# Fitting a nanobody to a helical face of the DjlA N-terminal domain

A surface that mixes charged and oily side chains poses an awkward chemical problem. A binder gains by covering the nonpolar parts, but pays for any polar group it strips of water and leaves without a partner. The site here, on a co-chaperone DjlA N-terminal domain-containing protein from the Rhizobium/Agrobacterium group, was such a surface: mostly helical, with acidic and basic residues among leucines and valines.

The target sequence: MLAMFKSLVGDKAKKFSGKTDFLEAVCAASALVATADGELDDKELLAAVAAVKSNAALSGAFDARAIETTMDKMCSRAVGRVGKAGLFKEIEDIKADHDMSETVLLVALDVADSGGISDDEKAVLAKIASTVELDLAKYL

The starting binder, a nanobody of 115 residues: QLQLVESGGGLVQAGGSMRLSCAASRNVLSYEMGWHRQAPGKQRELVAKINLIVTDYADSVKGRFTISRDNTKNTVYLQMNSLKVEDTAVYYCAAEDTYEGRSYWGQGTQVTVSS

Backbone model:
């Protein structure tokens, strides 16, 4: 009986499984927060990877290697010539799905919260929330 | 515009070790960095690659070679241990922007492993 009710996280993991564009959106948002002050160091990268991996629906839907590889790629883009506009496009691409949009914002908040949320991080979070058409104030 | 310069090659006895360096002319955080090699009469092959923290290796070098980077020096390293005669090749440093599809290559450094 109780085993039947623990499927709620499993239902989201099943929904997200194989959705590469969703994983890319989550990692893009996480990379934008991690580089909010214009820089990236190894501590910020590892903390961002850890925050994404700690989300049960994401770790249930994607293996650790896929999460790590996608985070590496998105953080490289966040500091590179393509710039941050391309990462916001990755986020926008999944905005039609409310569960995906909410997860993107919640994970981005977890990345930001790993030492207190700075003004630069708040500005990035507000833009992420706007991009997926959510009210950031409801999640703070 | 990105320039890559390899160094550290030379002659080494089988079983020995050698470290190659690749100095970049500017910040390479946005690039996947790699080492490739080309032995006489063979096609160039990937040896090792590193993005920010994620590494990958050719099967023939796993456990013997280690790629690393020092972003404060814009430098990528290849530590080569337990060298075999079959490792003899010209080693090239490469930088790839997989999003834009551009690649940059160094001129190469010769590694010769004698028995």
């Amino acid at each position: 009986m109780l085993a039947m009710f623990k499927s709620l996280v499993g239902d989201k993991a099943k929904k997200f499984s194989g959705k590469t564009d969703f994983l890319e959106a989550v990692c893009a948002a996480s990379a934008l927060v991690a580089t909010a002050d214009g820089e990236l160091d190894d501590k910020e990268l590892l903390a961002a990877v850890a925050a994404v991996k700690s989300n049960a629906a994401l770790s249930g839907a994607f293996d650790a290697r896929a999460i790590e590889t996608t985070m590496d790629k998105m953080c490289s883009r966040a500091v590179g010539r393509v710039g941050k506009a391309g990462l916001f496009k990755e986020i926008e691409d999944i905005k039609a799905d409310h569960d995906m949009s909410e997860t993107v914002l919640l994970v981005a908040l977890d990345v930001a919260d790993s030492g207190g949320i700075s003004d630069d991080e708040k500005a990035v979070l507000a833009k992420i929330a706007s991009t997926v058409e959510l009210d950031l104030a409801k999640y703070l | 515009q990105l320039q890559l310069v390899e160094s550290g090659g030379g002659l080494v006895q089988a079983g020995g070790s050698m470290r190659l360096s690749c100095a970049a002319s500017r910040n390479v955080l946005s690039y996947e960095m790699g080492w490739h090699r080309q032995a006489p009469g063979k096609q160039r092959e990937l040896v090792a690659k590193i993005n920010l923290i994620v590494t990958d290796y050719a099967d023939s070098v796993k456990g013997r070679f280690t790629i690393s980077r020092d972003n404060t020096k814009n430098t990528v390293y290849l530590q080569m241990n337990s060298l075999k005669v079959e490792d003899t090749a010209v080693y090239y440093c490469a930088a790839e922007d997989t999003y834009e599809g551009r690649s940059y290559w160094g001129q190469g450094t010769q590694v010769t492993v004698s028995s």

Every structure and every effect on binding below was computed by a predictive model, and none was measured. Residues are numbered sequentially along each chain, not by an antibody scheme. Each candidate was made from the best design so far, called the reference, and compared with it.

Of the binder's three recognition loops, CDR2 made most of the starting contacts, with residues 51 to 55 lying around target Asp72. In CDR3, Tyr99 rested against target Arg77 and Val82.

## CDR1 beside target Ser76 and Val79

The first candidate carried S30Y, which put a large aromatic ring in place of a CDR1 serine that only grazed target Ser76 and Val79. Predicted affinity for the target after this edit was reduced. The model could not place the binder with confidence, so there were no reliable new contacts to explain the loss.

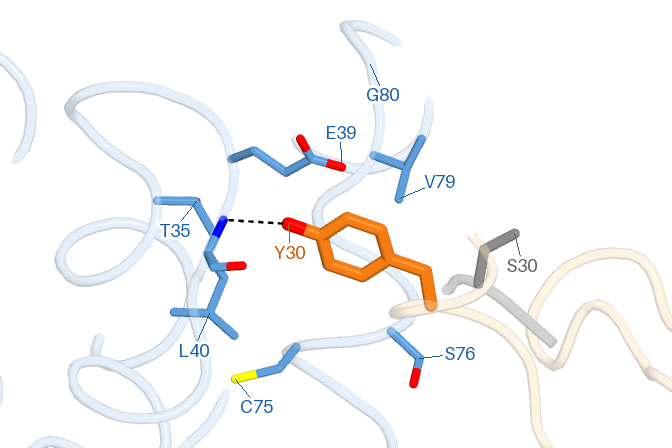
The S30Y edit, with the old side chain in gray, the new one in orange, and target residues including Cys75, Ser76 and Val79 in blue. Here and below, any dashes link polar atoms that lie close in one sampled model; only those that persist from model to model count as bonds in the text.

S30R exchanged the same lightly engaged serine for a long, positively charged arginine. The thing to know about S30R is that it weakened the modelled interaction. Again the binding geometry was uncertain. Since both replacements were much larger than serine, limited room was one possible cause, and Ser30 stayed.

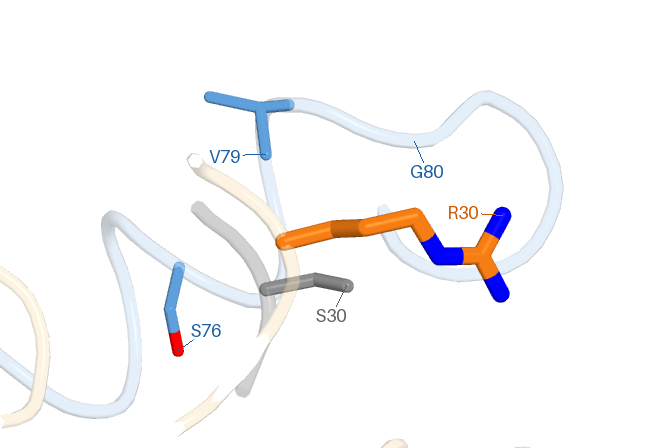
The S30R edit beside target Ser76, Val79 and Gly80.

## CDR2 around target Asp72, and the neighboring CDR1

V54K placed a lysine in CDR2, where binder Val54 lay against target Glu68 and Asp72 and hydrogen-bonded to Asp72 through its backbone. Binding after V54K was reduced, in the model's estimate. No dependable arrangement of the complex emerged. Lysine might have looked like a natural partner for these acidic residues, but nearby opposite charges do not guarantee a useful salt bridge.

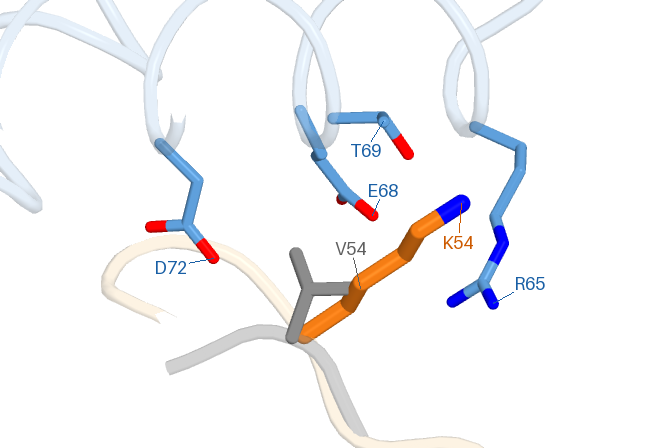
The V54K variant laid onto the reference's pose, with target Arg65, Glu68, Thr69 and Asp72.

N51R replaced binder Asn51, which touched target Asp72 and formed hydrogen bonds to its backbone and to target Ser76. When binding was evaluated, the edit was predicted to hurt. The binder's position was too uncertain to read contacts from, though arginine may have been too long for the space that asparagine occupied.

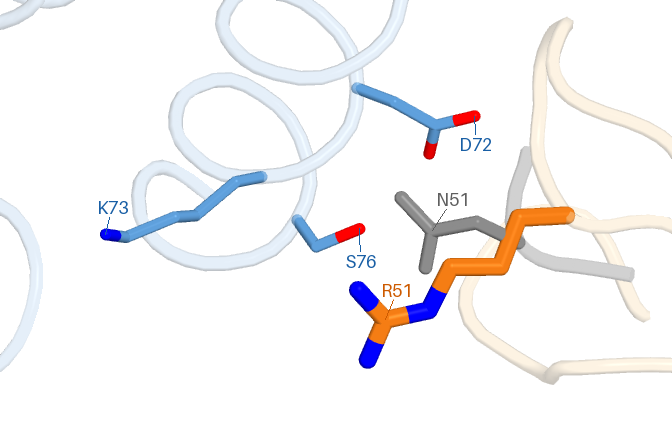
The N51R edit with target Asp72, Lys73 and Ser76.

Back in CDR1, Y31R changed a tyrosine that had no consistent contact with the target. Computed affinity after Y31R fell, and the complex could not be modelled confidently. Contacts did not explain this result. The tyrosine might have supported the shape of the binder's own loops, but that was conjecture.

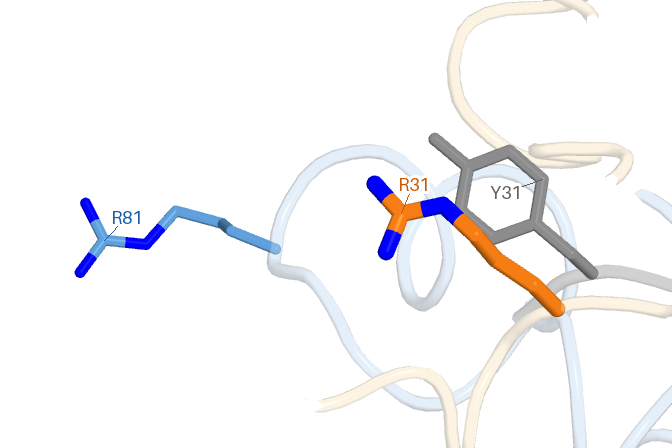
The Y31R edit with target Arg81.

V54E brought a negative charge to the position where binder Val54 met target Glu68 and Asp72. The point to take from V54E is that it weakened the predicted interaction. It yielded no trustworthy geometry. Repulsion from the acidic neighbors could not account for the lysine result too, so the simpler inference was that this position suited compact, nonpolar valine better than a long, charged side chain. The starting design remained the reference.

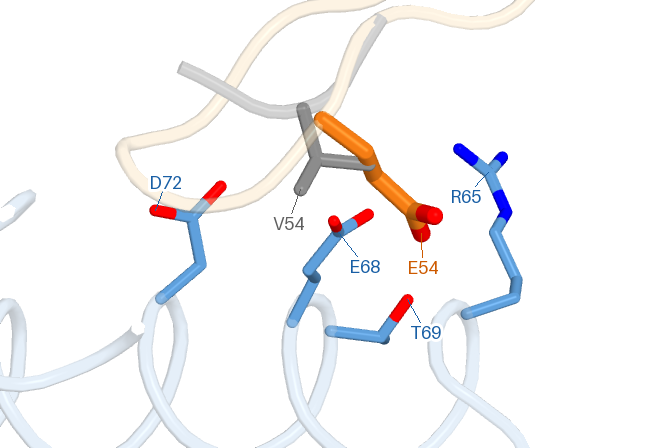
The V54E variant laid onto the reference's pose, with target Arg65, Glu68, Thr69 and Asp72.

N51L swapped binder Asn51, with its hydrogen bonds to target Ser76 and the Asp72 backbone, for a nonpolar residue of similar size. Binding to the target after N51L was improved, as far as the model could tell. Leu51 gave up those hydrogen bonds and nestled against target Asp72, Lys73 and Ser76, while binder Leu52 gained contact with Asp72.

An interface hydrogen bond often just replaces one made with water, so its net value can be small. Leucine probably offered more by fitting against the carbon portions of these polar residues. This candidate became the reference.

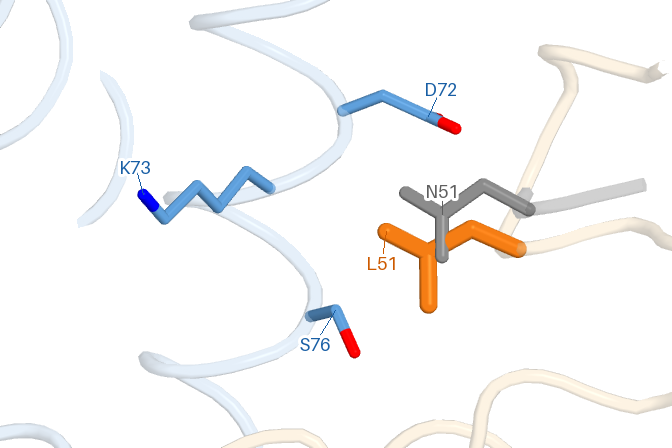
The N51L edit with target Asp72, Lys73 and Ser76.

## CDR2 between target Leu45 and Ser76

L52K introduced a positive charge at binder Leu52, which in the new reference touched target Leu45, Asp72, Cys75 and Ser76 and made a backbone hydrogen bond to Asp72. On evaluation, the edit hurt predicted binding. Lys52 formed a salt bridge with target Asp42 and kept both the Leu45 contact and the backbone bond, but it no longer packed against Asp72, Cys75 or Ser76.

The losses spread: binder Leu29 lost a backbone hydrogen bond to target Ser76, binder Leu51 lost contact with that serine, and binder Tyr99 came away from target Val82. The salt bridge apparently could not repay the looser fit.

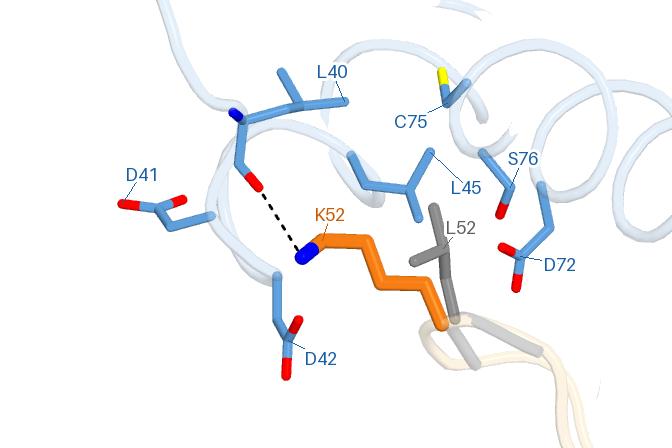
The L52K edit among target residues including Asp42, Leu45, Asp72 and Cys75.

L52E put the opposite charge in place of the same leucine, beside target Leu45 and Cys75. Expected affinity after L52E was lower. Glu52 retained the backbone bond to target Asp72 and touched Leu45 and Asp42, which brought like charges close together. Binder Thr98 gained contact with target Ser76 as binder Leu51 lost it. Repulsion may have contributed, but with both charges faring worse, the likely common cause was the loss of leucine's nonpolar fit. Leu52 was kept.

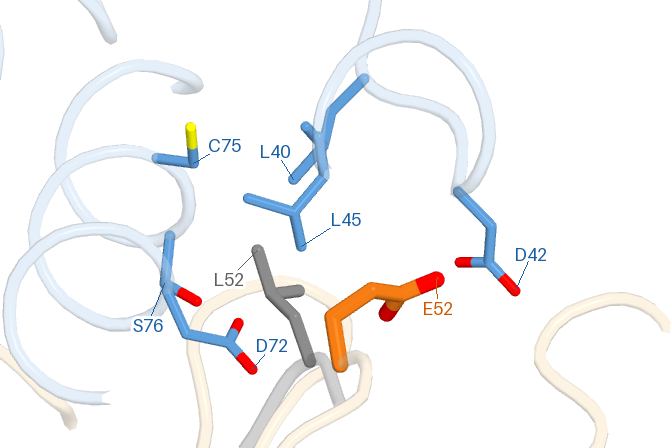
The L52E edit among target residues including Asp42, Leu45, Cys75 and Ser76.

I53N substituted a polar amide for binder Ile53, which leaned on target Leu45 and hydrogen-bonded through its backbone to Asp72. What matters about I53N is that it greatly weakened the modelled interaction. The model found no convincing placement for this candidate. A plausible reading was that target Leu45 needed a hydrophobic partner, which might also have steadied the CDR2 backbone against Asp72.

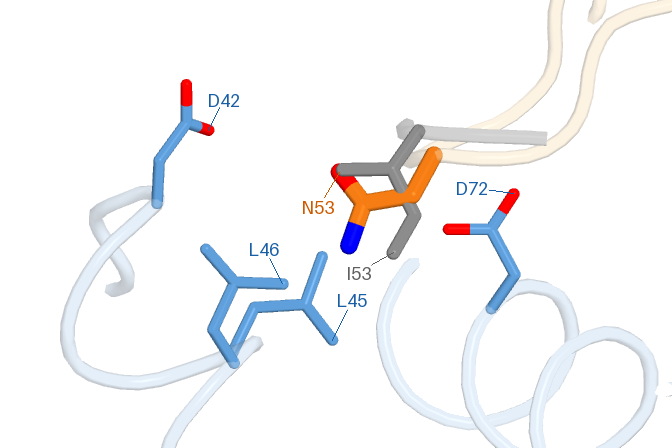
The I53N variant laid onto the reference's pose, with target Asp42, Leu45, Leu46 and Asp72.

L51Y installed an aromatic ring where binder Leu51 sat against target Asp72, Lys73 and Ser76. Binding after L51Y was sharply reduced, by the model's reckoning, and the new contacts could not be assigned reliably. Leucine had improved on asparagine, whereas the larger arginine and tyrosine had each lost to their references, which suggested a size limit at position 51. The reference still carried N51L alone.

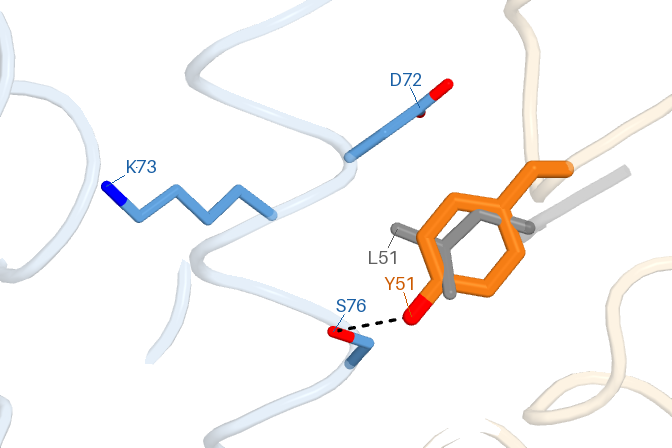
The L51Y edit with target Asp72, Lys73 and Ser76.

## CDR3 near target Arg77 and Val82

Y99N shortened binder Tyr99, which in the reference rested on target Val82, to a small polar residue. Binding was evaluated for Y99N, and the edit was predicted to help greatly. Asn99 left Val82 and settled against target Arg77, hydrogen-bonding to both its backbone and its side chain. Binder Thr98 also gained a hydrogen bond and close contact with target Ser76.

The smaller residue may have let CDR3 sit closer to the helix, where its polar groups found partners. This candidate, N51L+Y99N, became the reference.

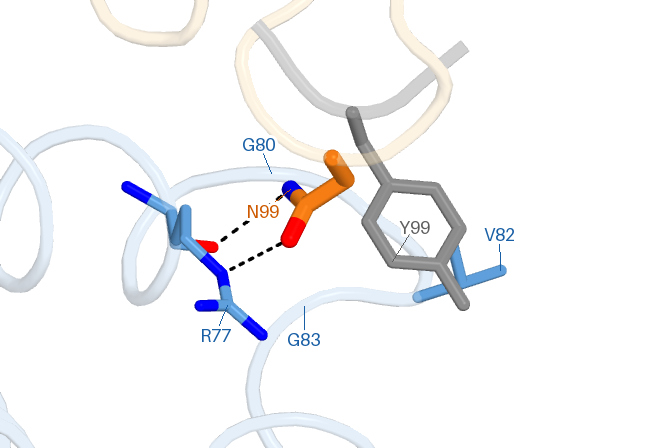
The Y99N edit with target Arg77, Gly80, Val82 and Gly83.

T98S removed a methyl group from binder Thr98, which touched and hydrogen-bonded to target Ser76. Predicted affinity after T98S was essentially unchanged. Ser98 made the same contacts, suggesting that the shared hydroxyl group sufficed and the methyl added little. The reference kept threonine.

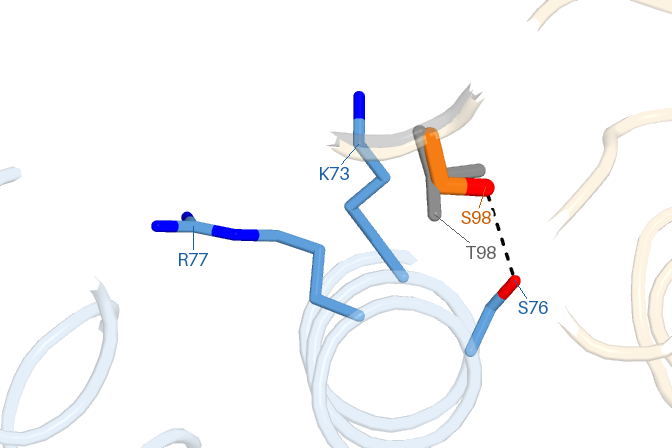
The T98S edit with target Lys73, Ser76 and Arg77.

## The surrounding CDR3 positions

D97E lengthened binder Asp97, which had no stable contact with the target, while preserving its charge. The thing to know about D97E is that it left the computed interaction about where it was. Glu97 also found no lasting partner. Binder Thr98 picked up contact with target Arg77, without evident benefit, and the edit was not carried forward.

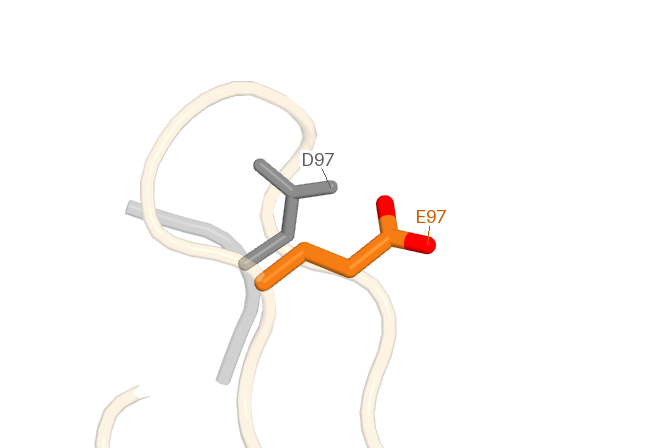
The D97E edit, with no target residue near enough to be drawn.

E100T replaced binder Glu100, which merely brushed target Val82, with a shorter, uncharged threonine. Binding after E100T appeared about the same in the prediction. Thr100 made no persistent contact, so neither the charge nor the glancing touch seemed to have mattered much. Glu100 stayed.

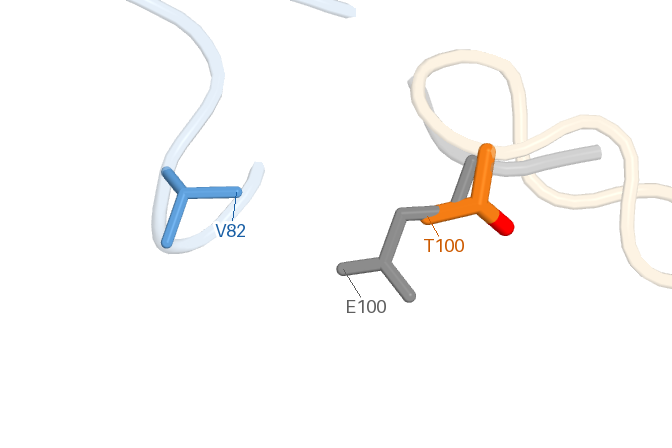
The E100T edit with target Val82.

R102E reversed the charge of binder Arg102, another residue with no regular partner on the target. When evaluated, it neither helped nor hurt predicted binding appreciably. Glu102 likewise stayed out of the interface, which probably explained the indifference to charge, and the reference was retained.

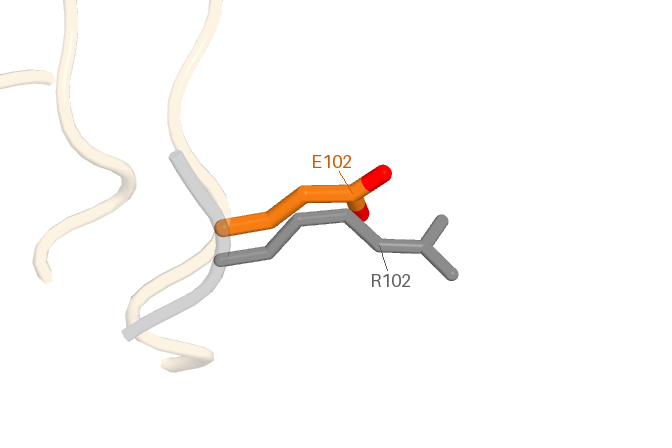
The R102E edit, with no target residue within drawing range.

## The whole interface

The best design overall was N51L+Y99N. It was predicted to bind far better than the starting nanobody, although confidence in its modelled interface was only moderate.

Its sequence: QLQLVESGGGLVQAGGSMRLSCAASRNVLSYEMGWHRQAPGKQRELVAKILLIVTDYADSVKGRFTISRDNTKNTVYLQMNSLKVEDTAVYYCAAEDTNEGRSYWGQGTQVTVSS

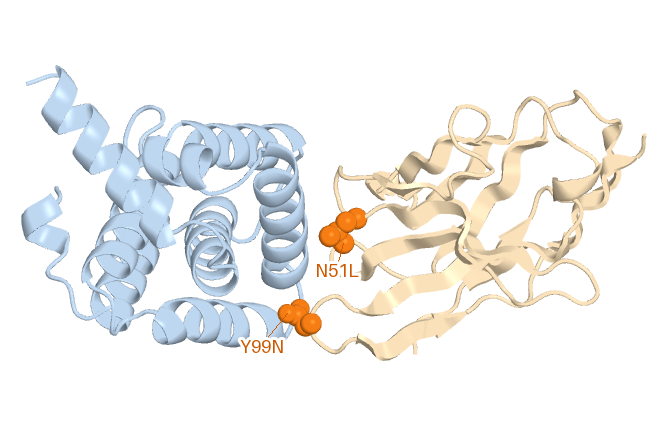
The whole final complex, with the target in pale blue, the binder in pale orange, and the side chains changed by N51L+Y99N as orange spheres.

The predictions favored a run of medium-sized, nonpolar side chains in CDR2. Binder Leu51 covered target Asp72, Lys73 and Ser76; Leu52 met target Leu45, Cys75 and Ser76; Ile53 lay on target Leu45 and Leu46; and Val54 rested against target Glu68 and Asp72. Much of this loop's polar bonding came from its backbone, with residues 52 to 54 hydrogen-bonded to Asp72.

In CDR3 they favored small hydrogen-bonding side chains: asparagine at 99 for target Arg77, and either threonine or serine at 98 for target Ser76. That serine also bonded to the backbone of binder Leu29. Binder positions 97, 100 and 102 tolerated the single edit tried at each, but offered no gain.

The changes to avoid, by these predictions, were bulky residues at binder positions 30 and 51, arginine in place of Tyr31, either charge at 52 or 54, and a polar residue such as asparagine at 53. Despite its many charges, this target was best served in the model by close nonpolar packing from CDR2 and well-placed, uncharged hydrogen-bonding groups from CDR3.